# Substitutions in a minibinder for a Bacillariophyta FCP1 homology domain-containing protein

The target was an FCP1 homology domain-containing protein from Bacillariophyta.

Target sequence: MSLRATSRDEKLQKRCSAAVQKLVDLKINFLAIDFDQTLVDVHTGGRWKGTTQELVQHMRPLFLRLVPLASQHNIRVAIVTFSRQTERIREVLELSYPDYADVIPIRGCDNTWEYKGSGMRMGKQEHMASVSEELIAKPAMGVTDVRKDTTLLIDDDPRNIRLSLKDGTRAVWFNPMDPERLLDNILLLM

Starting binder sequence: MVEEMIKRFKFNKDDLDEMFVIMEEMLSKVVKNKESNDPIKRELLRLFFIFVENADEDYKPVAEELKQMVEKAMSDSDDPEVKELMERLQR

Backbone model:
């Protein structure tokens, strides 16, 4: 590995660590991440026809570093998506995050879950509320109290960001054309 | 300028969502560029004022979150025009 490649990897690691520390300082303990154009750099539309291994190649290096770092700092992670291919997404997580996949819930559009509580159902709000119930019912990594104000949504759709902020959850817009700007935006949170 | 054209139009939710994305992209550039006289700072602030003028109840939380991020990103600016716009932001 060249010296320049090692230096860039070290820079990304340091930036992800700083972002995770900021989330800890803000008392964020649940990170909800969109799948298409966010976790992966393609838009599958819930219709991926290739292999799981091919889809894993589309995992963004940013999230390959950020998700394990967040988990190591006791921040729960879940995938919140409108995709119906949640079994495929589970396989991607198992390959990408072997140490954490079994504690990363997925909420998609596959009729495997229903949220019956109160509150906003639009955007990803129902997804995050459903995950929060699961995280509280099956606690891990010392996380026992998940609230709207300890929840951060990362999503490339501004409509989902707007709805998240309106409903009291935290949110950061993800730019699919410049993924590392996420790290700068996290540092700007108050 | 895009900001001036936006002032002339009635904005629906798709327009306001697009303005939000544009401001986030501009904010990212402001954060990465440490030069105090970068004109993108003035353009971002002017677009933000247009956004606030046209934001309804659904966008007030978005406007407040964006305001806090803009204030933090520009807190160290020496540009007199940016300082003037920041003072207006506080009113």
């Amino acid at each position: 590995m060249s010296l320049r490649a090692t230096s860039r990897d070290e820079k990304l690691q340091k930036r992800c660590s700083a972002a995770v520390q900021k989330l800890v300082d803000l008392k964020i303990n649940f990170l909800a991440i969109d799948f298409d154009q966010t976790l992966v750099d393609v838009h599958t539309g819930g219709r991926w026809k290739g292999t799981t291994q091919e889809l894993v190649q589309h995992m963004r290096p940013l999230f390959l570093r950020l998700v394990p770092l967040a988990s190591q700092h006791n921040i729960r992670v879940a995938i919140v998506t409108f995709s119906r291919q949640t079994e495929r997404i589970r396989e991607v997580l198992e390959l990408s995050y072997p140490d954490y996949a079994d504690v990363i819930p997925i909420r998609g559009c596959d009729n495997t879950w229903e949220y019956k509580g109160s509150g906003m159902r639009m955007g990803k709000q129902e997804h995050m509320a459903s995950v929060s119930e699961e995280l509280i019912a099956k606690p891990a990594m010392g996380v026992t109290d998940v609230r709207k104000d300890t929840t951060l949504l990362i999503d490339d759709d501004p409509r989902n960001i707007r709805l998240s902020l309106k409903d009291g959850t935290r949110a950061v817009w993800f730019n699919p054309m410049d993924p590392e700007r996420l790290l700068d935006n996290i540092l700007l949170l108050m | 300028m895009v900001e001036e054209m936006i002032k002339r139009f009635k904005f629906n939710k798709d327009d306001l969502d697009e303005m939000f994305v544009i401001m986030e992209e501009m904010l990212s550039k402001v954060v990465k560029n440490k030069e105090s006289n970068d004109p993108i700072k003035r353009e971002l602030l002017r677009l933000f004022f247009i956004f606030v003028e046209n934001a309804d109840e659904d966008y007030k939380p978005v406007a407040e979150e964006l305001k806090q991020m803009v204030e933090k990103a520009m807190s160290d600016s020496d540009d007199p025009e940016v300082k003037e716009l920041m003072e207006r932001l506080q009113r």

All structures and binding effects described here were predicted by computation, not measured in a laboratory.

## Design 1: K72→L

For the K72→L variant, predicted affinity held steady. In binder helix 4, K72 had hydrogen-bonded to the backbone of target L187 and rested against L188, but lay near the target's like-charged K22. Leucine kept only the L188 contact, so relief from repulsion may have offset the lost bond. The starting design remained the running best.

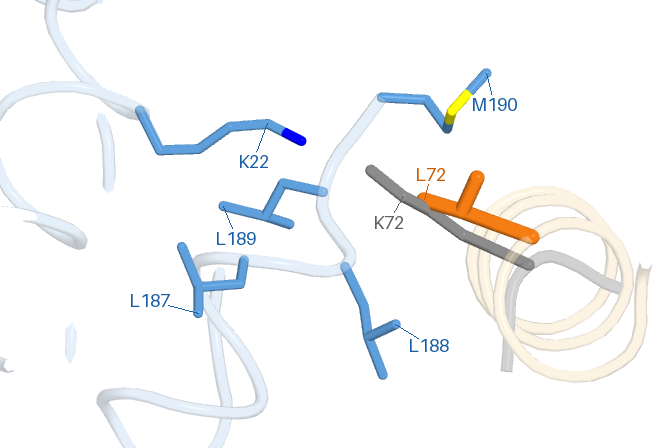
K72→L near target K22, L187, L188, L189 and M190, with the old side chain gray, the new one orange and target residues blue. Dashes in these pictures mark polar contacts in a single prediction; the text counts only contacts that most of the models share.

## Design 2: L27→R

With L27→R, modelled affinity relative to the running best fell. L27, in binder helix 2, had made a hydrophobic contact with target L188, whereas arginine only grazed L188 and N185. Binder M69 picked up a contact with target L189, but a charged side chain was probably a poor replacement beside this nonpolar patch. L27 was kept.

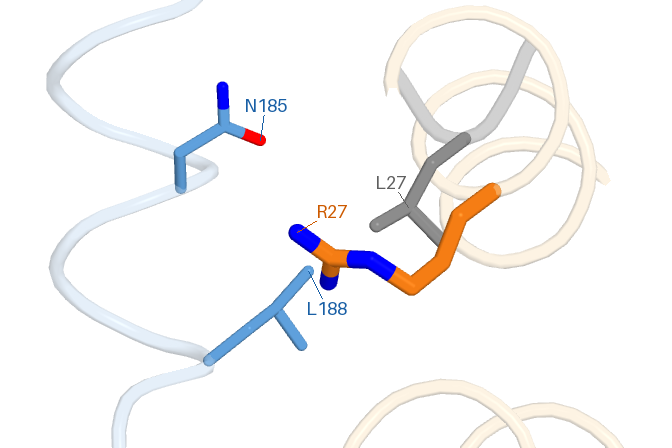
L27→R beside target N185 and L188.

## Design 3: V21→K

The V21→K mutant showed greatly diminished predicted binding. Lysine still reached target P158 and W173, as valine had, but its helix 2 neighbours shifted: F20 lost target I161, and E25 traded W173 for R181. A long, charged residue apparently disturbed the fit that compact valine allowed against these two rings. V21 stayed.

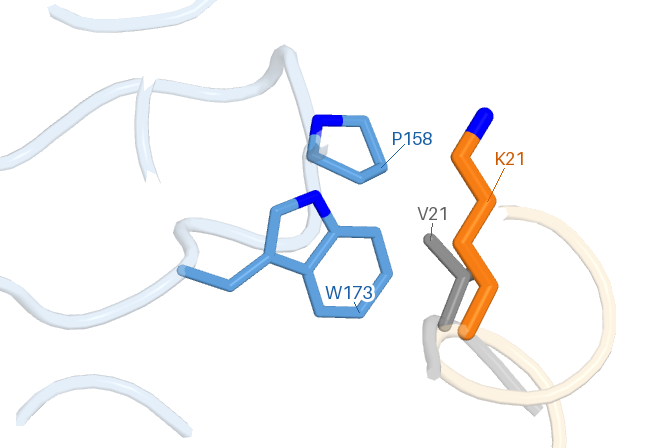
V21→K with target P158 and W173.

## Design 4: E25→R

For E25→R, the computed verdict was a large loss. E25, in helix 2, had lain against target W173, and the variant could not be placed reliably on the target. Reversing the charge near target R181 may have introduced repulsion, though there were no dependable new contacts to confirm it. The substitution was dropped.

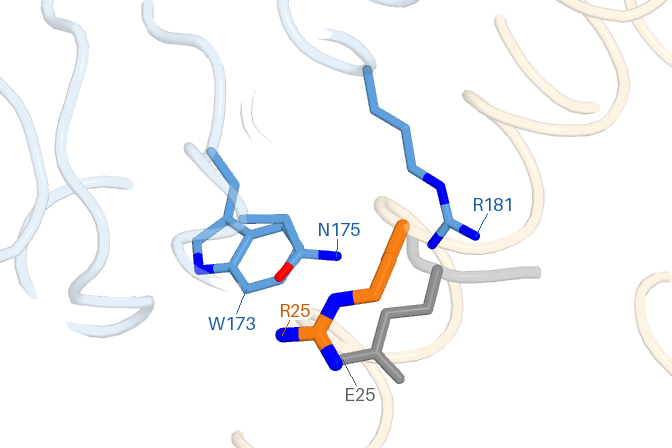
E25→R near target W173, N175 and R181, with the variant laid onto the earlier design's pose.

## Design 5: Y59→W

For the Y59→W variant, predicted affinity declined sharply. Y59, in helix 4, had both leaned against target R162 and hydrogen-bonded to it. With tryptophan, the binding arrangement became uncertain. The larger ring system, which offers no good hydrogen-bond acceptor for an arginine, may have suited neither the space nor the chemistry. Tryptophan was not adopted.

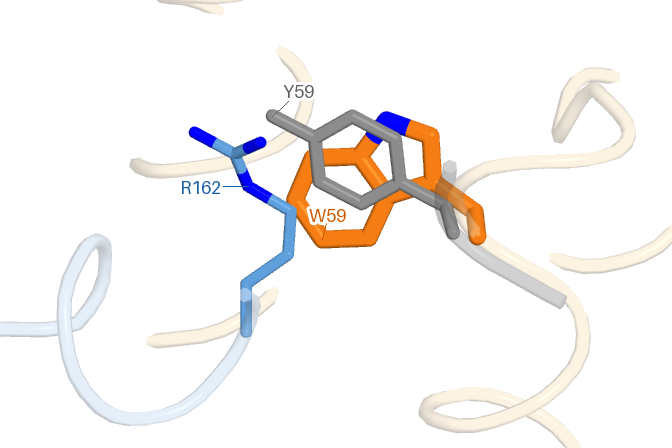
Y59→W next to target R162.

## Design 6: F20→L

With F20→L, expected affinity fell far below that of the running best. From helix 2, F20 had spanned target P158, I161 and W173, and the leucine variant found no convincing binding position. Leucine is also hydrophobic, so the result suggested a need for the reach and flat face of the aromatic ring. F20 was retained.

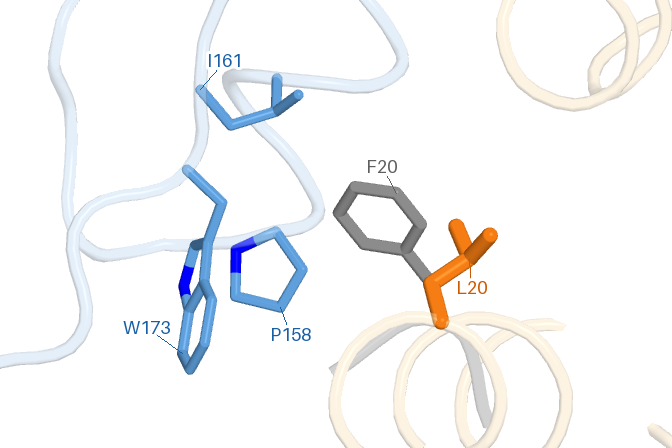
F20→L among target P158, I161 and W173.

## Design 7: S28→G

The S28→G mutant showed enhanced predicted binding. S28, in helix 2, had rested against target R181, which glycine only brushed. Meanwhile, the backbone of binder E25 gained a hydrogen bond to R181, and binder K72 reached target M190. Glycine usually costs helix stability, but removing the side chain may have let R181 approach the backbone. This design became the running best.

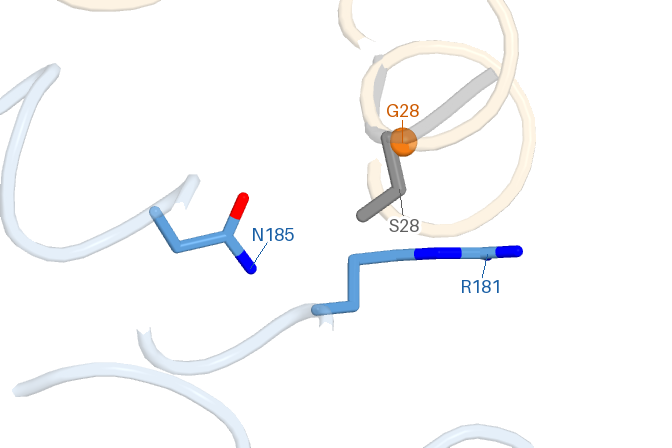
S28→G near target R181 and N185.

## Design 8: M69→S

For M69→S, the computed verdict was neutral. M69, in helix 4, had touched target N185 and L188. Serine kept only L188, and binder A73 lost its own contact with that leucine. The long methionine side chain thus seemed to contribute less than its contacts implied. The running best, carrying S28→G alone, was unchanged.

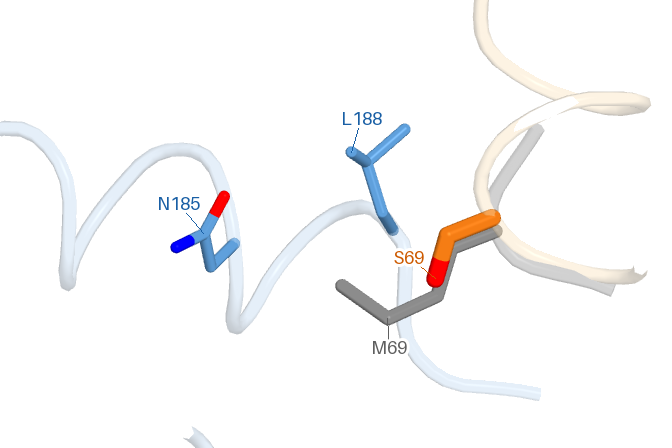
M69→S beside target N185 and L188.

## Design 9: D58→I

For the D58→I variant, modelled affinity declined steeply. D58, in helix 4, had formed a salt bridge with target K166, and with isoleucine no trustworthy complex emerged. The likely cost was exchanging a complementary charge for a branched hydrocarbon beside the target's positive K166 and R162. D58 stayed.

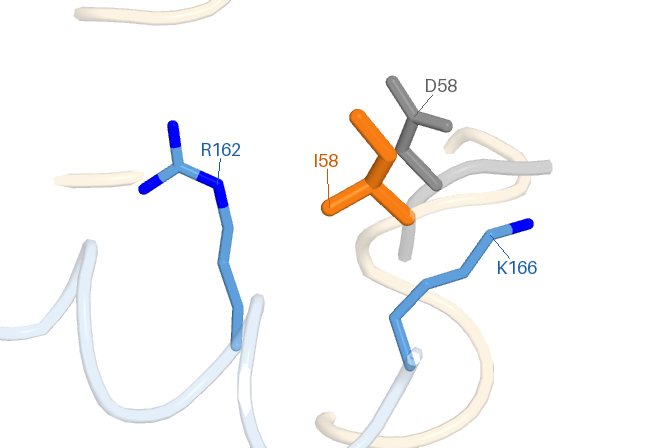
D58→I near target R162 and K166.

## Design 10: K72→M

With K72→M, predicted affinity relative to the running best fell substantially. Methionine kept lysine's contacts with target L188 and M190, while losing both the hydrogen bond to the L187 backbone and the like-charge pairing with K22. Leucine had given up the same interactions without penalty, albeit before S28→G, so the contacts did not explain this result. K72 was kept.

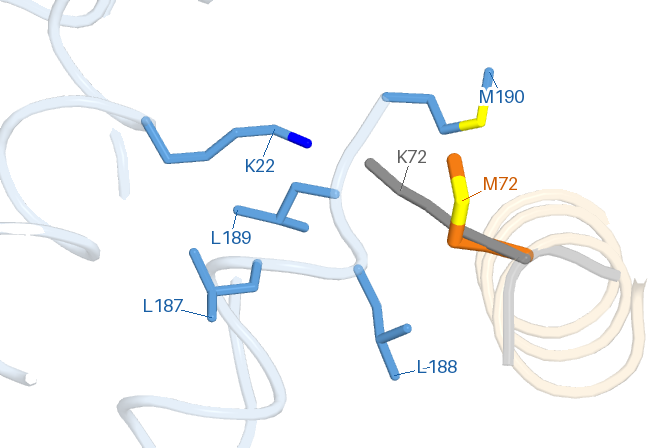
K72→M near target K22, L187, L188, L189 and M190.

## Design 11: E25→L

The E25→L mutant preserved predicted binding. Leucine lay against target W173 as glutamate had, although the backbone hydrogen bond to target R181 disappeared. A negative charge was evidently dispensable here, which suggested that the earlier E25→R loss came from arginine's positive charge or length. With no gain, E25 remained.

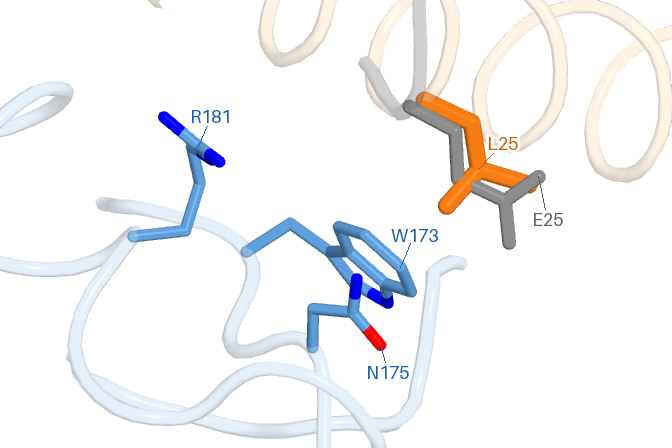
E25→L near target W173, N175 and R181.

## Design 12: G28→N

For G28→N, the computed verdict was a heavy loss. Glycine had made only glancing contact with target R181, and the asparagine variant had no well-defined placement. Glycine had been favored over serine, and the still larger asparagine fared badly, a trend consistent with very little room at this position. G28 was retained.

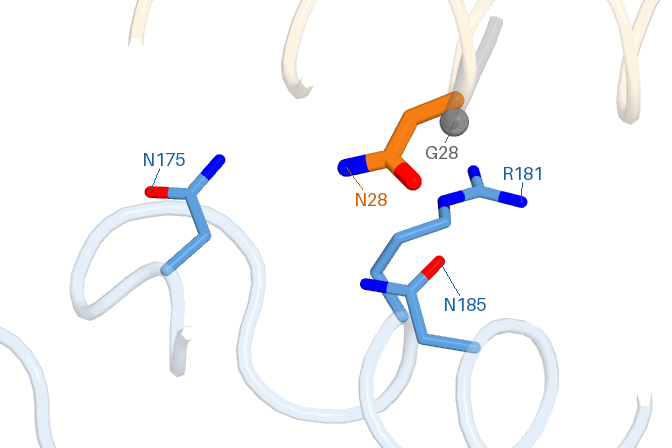
G28→N near target N175, R181 and N185.

## Design 13: E65→H

For the E65→H variant, predicted affinity improved. E65, in helix 4, had contacted target L165 and formed a salt bridge with R170. Histidine kept L165 and gave up the bridge, so the contacts alone did not account for the gain. A mostly uncharged ring may simply have been a better neighbour for leucine. The running best now carried S28→G/E65→H.

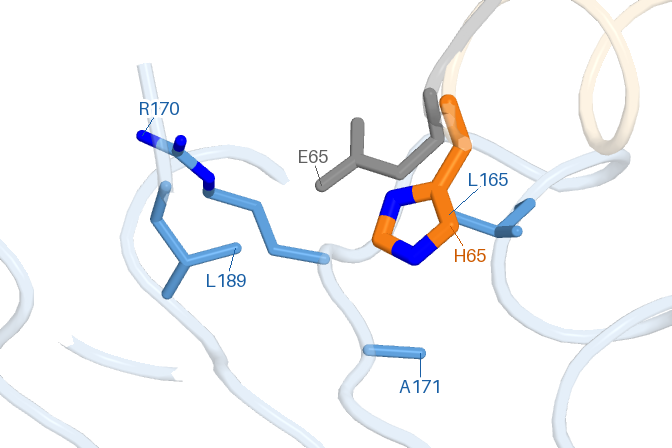
E65→H with target L165, R170, A171 and L189.

## Design 14: Y59→H

With Y59→H, modelled affinity relative to the running best rose. Like tyrosine, histidine lay against target R162 and hydrogen-bonded to it. Binder D58 also settled against target K166, and binder K32 was no longer close to the like-charged target R181. Set beside the tryptophan result, this suggested that a smaller ring able to accept a hydrogen bond fitted better. The running best became S28→G/E65→H/Y59→H.

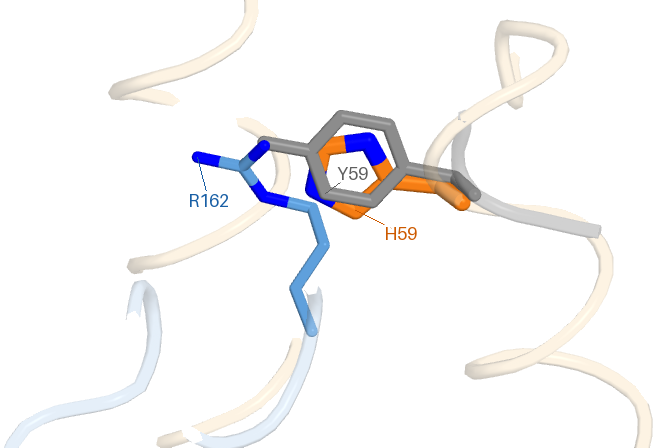
Y59→H next to target R162.

## Design 15: K34→E

The K34→E mutant left predicted binding essentially unchanged. Position 34 lay in a binder loop, where neither lysine nor glutamate made lasting contact with the target. The charge reversal was probably too far from the interface to matter, and it was not carried forward.

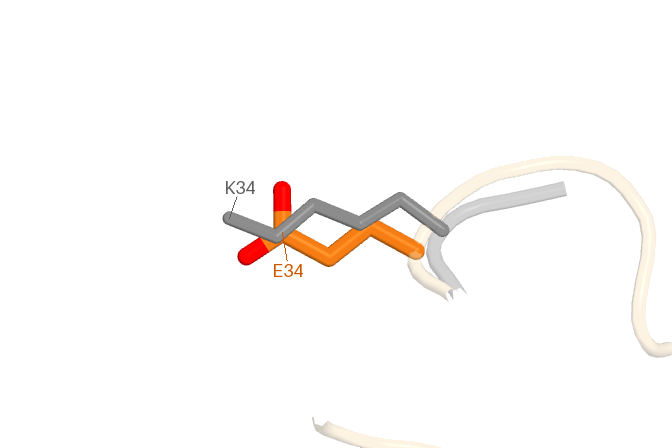
K34→E, with no target residue close enough to be drawn.

## Design 16: V62→L

For V62→L, the computed verdict was a loss. Both side chains touched target R162 from helix 4, but with leucine, binder F20 lost target I161 and binder D58 no longer nestled against K166. A hydrogen bond from binder E24 to target N185 appeared, and binder K13 moved away from the like-charged R162, yet these did not compensate. The extra bulk may have nudged both helices out of position. V62 stayed.

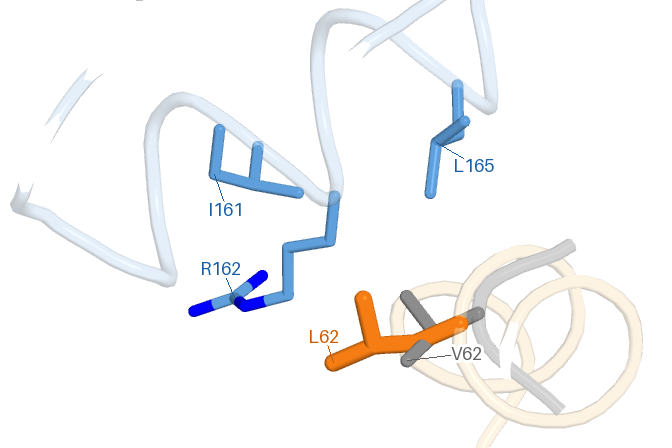
V62→L near target I161, R162 and L165.

## The overall best design

The best design carried S28→G/Y59→H/E65→H and was predicted to bind far better than the starting design, with a confidently modelled interface.

Final binder sequence: MVEEMIKRFKFNKDDLDEMFVIMEEMLGKVVKNKESNDPIKRELLRLFFIFVENADEDHKPVAEHLKQMVEKAMSDSDDPEVKELMERLQR

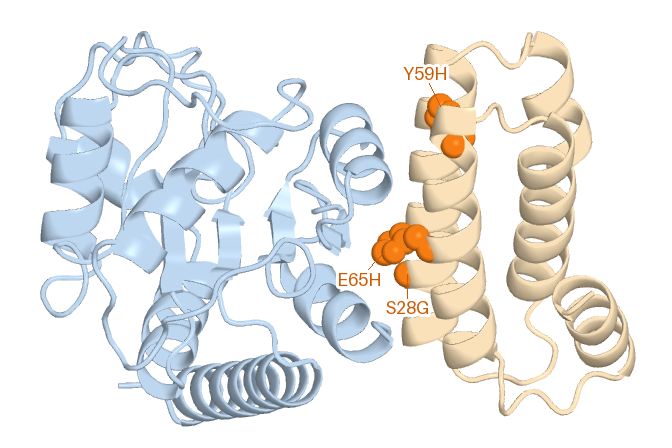
The whole final complex, with the target pale blue, the binder pale orange and the side chains that differ from the start as orange spheres.

## What the predictions favored for this target

Binder helices 2 and 4 carried the interface. On helix 2, the predictions favored aromatic F20 and compact, nonpolar V21 against the target surface around P158 and W173, and hydrophobic L27 against L188. Position 28, facing target R181, did best with no side chain. Position 25 accepted glutamate or leucine beside target W173.

On helix 4, the target's basic R162 and K166 were best met by acidic D58, which formed salt bridges with both in the final model, the small hydrogen-bonding ring of H59, and the modest bulk of V62. Against target L165, histidine at 65 was preferred to glutamate despite the lost salt bridge. Position 69 tolerated serine, and loop position 34 tolerated a charge reversal. Lysine was the safest choice at 72, where leucine and methionine gave conflicting results. Binder D17 and K32 formed salt bridges with target R162 and D178, respectively, but were never varied.

The predictions argued against positive residues at binder positions 21, 25 and 27, trading the ring at 20 for leucine, replacing the acid at 58 with a hydrophobic residue, and adding bulk at 28, 59 or 62. Every predicted gain came from glycine or histidine at a position already touching the target.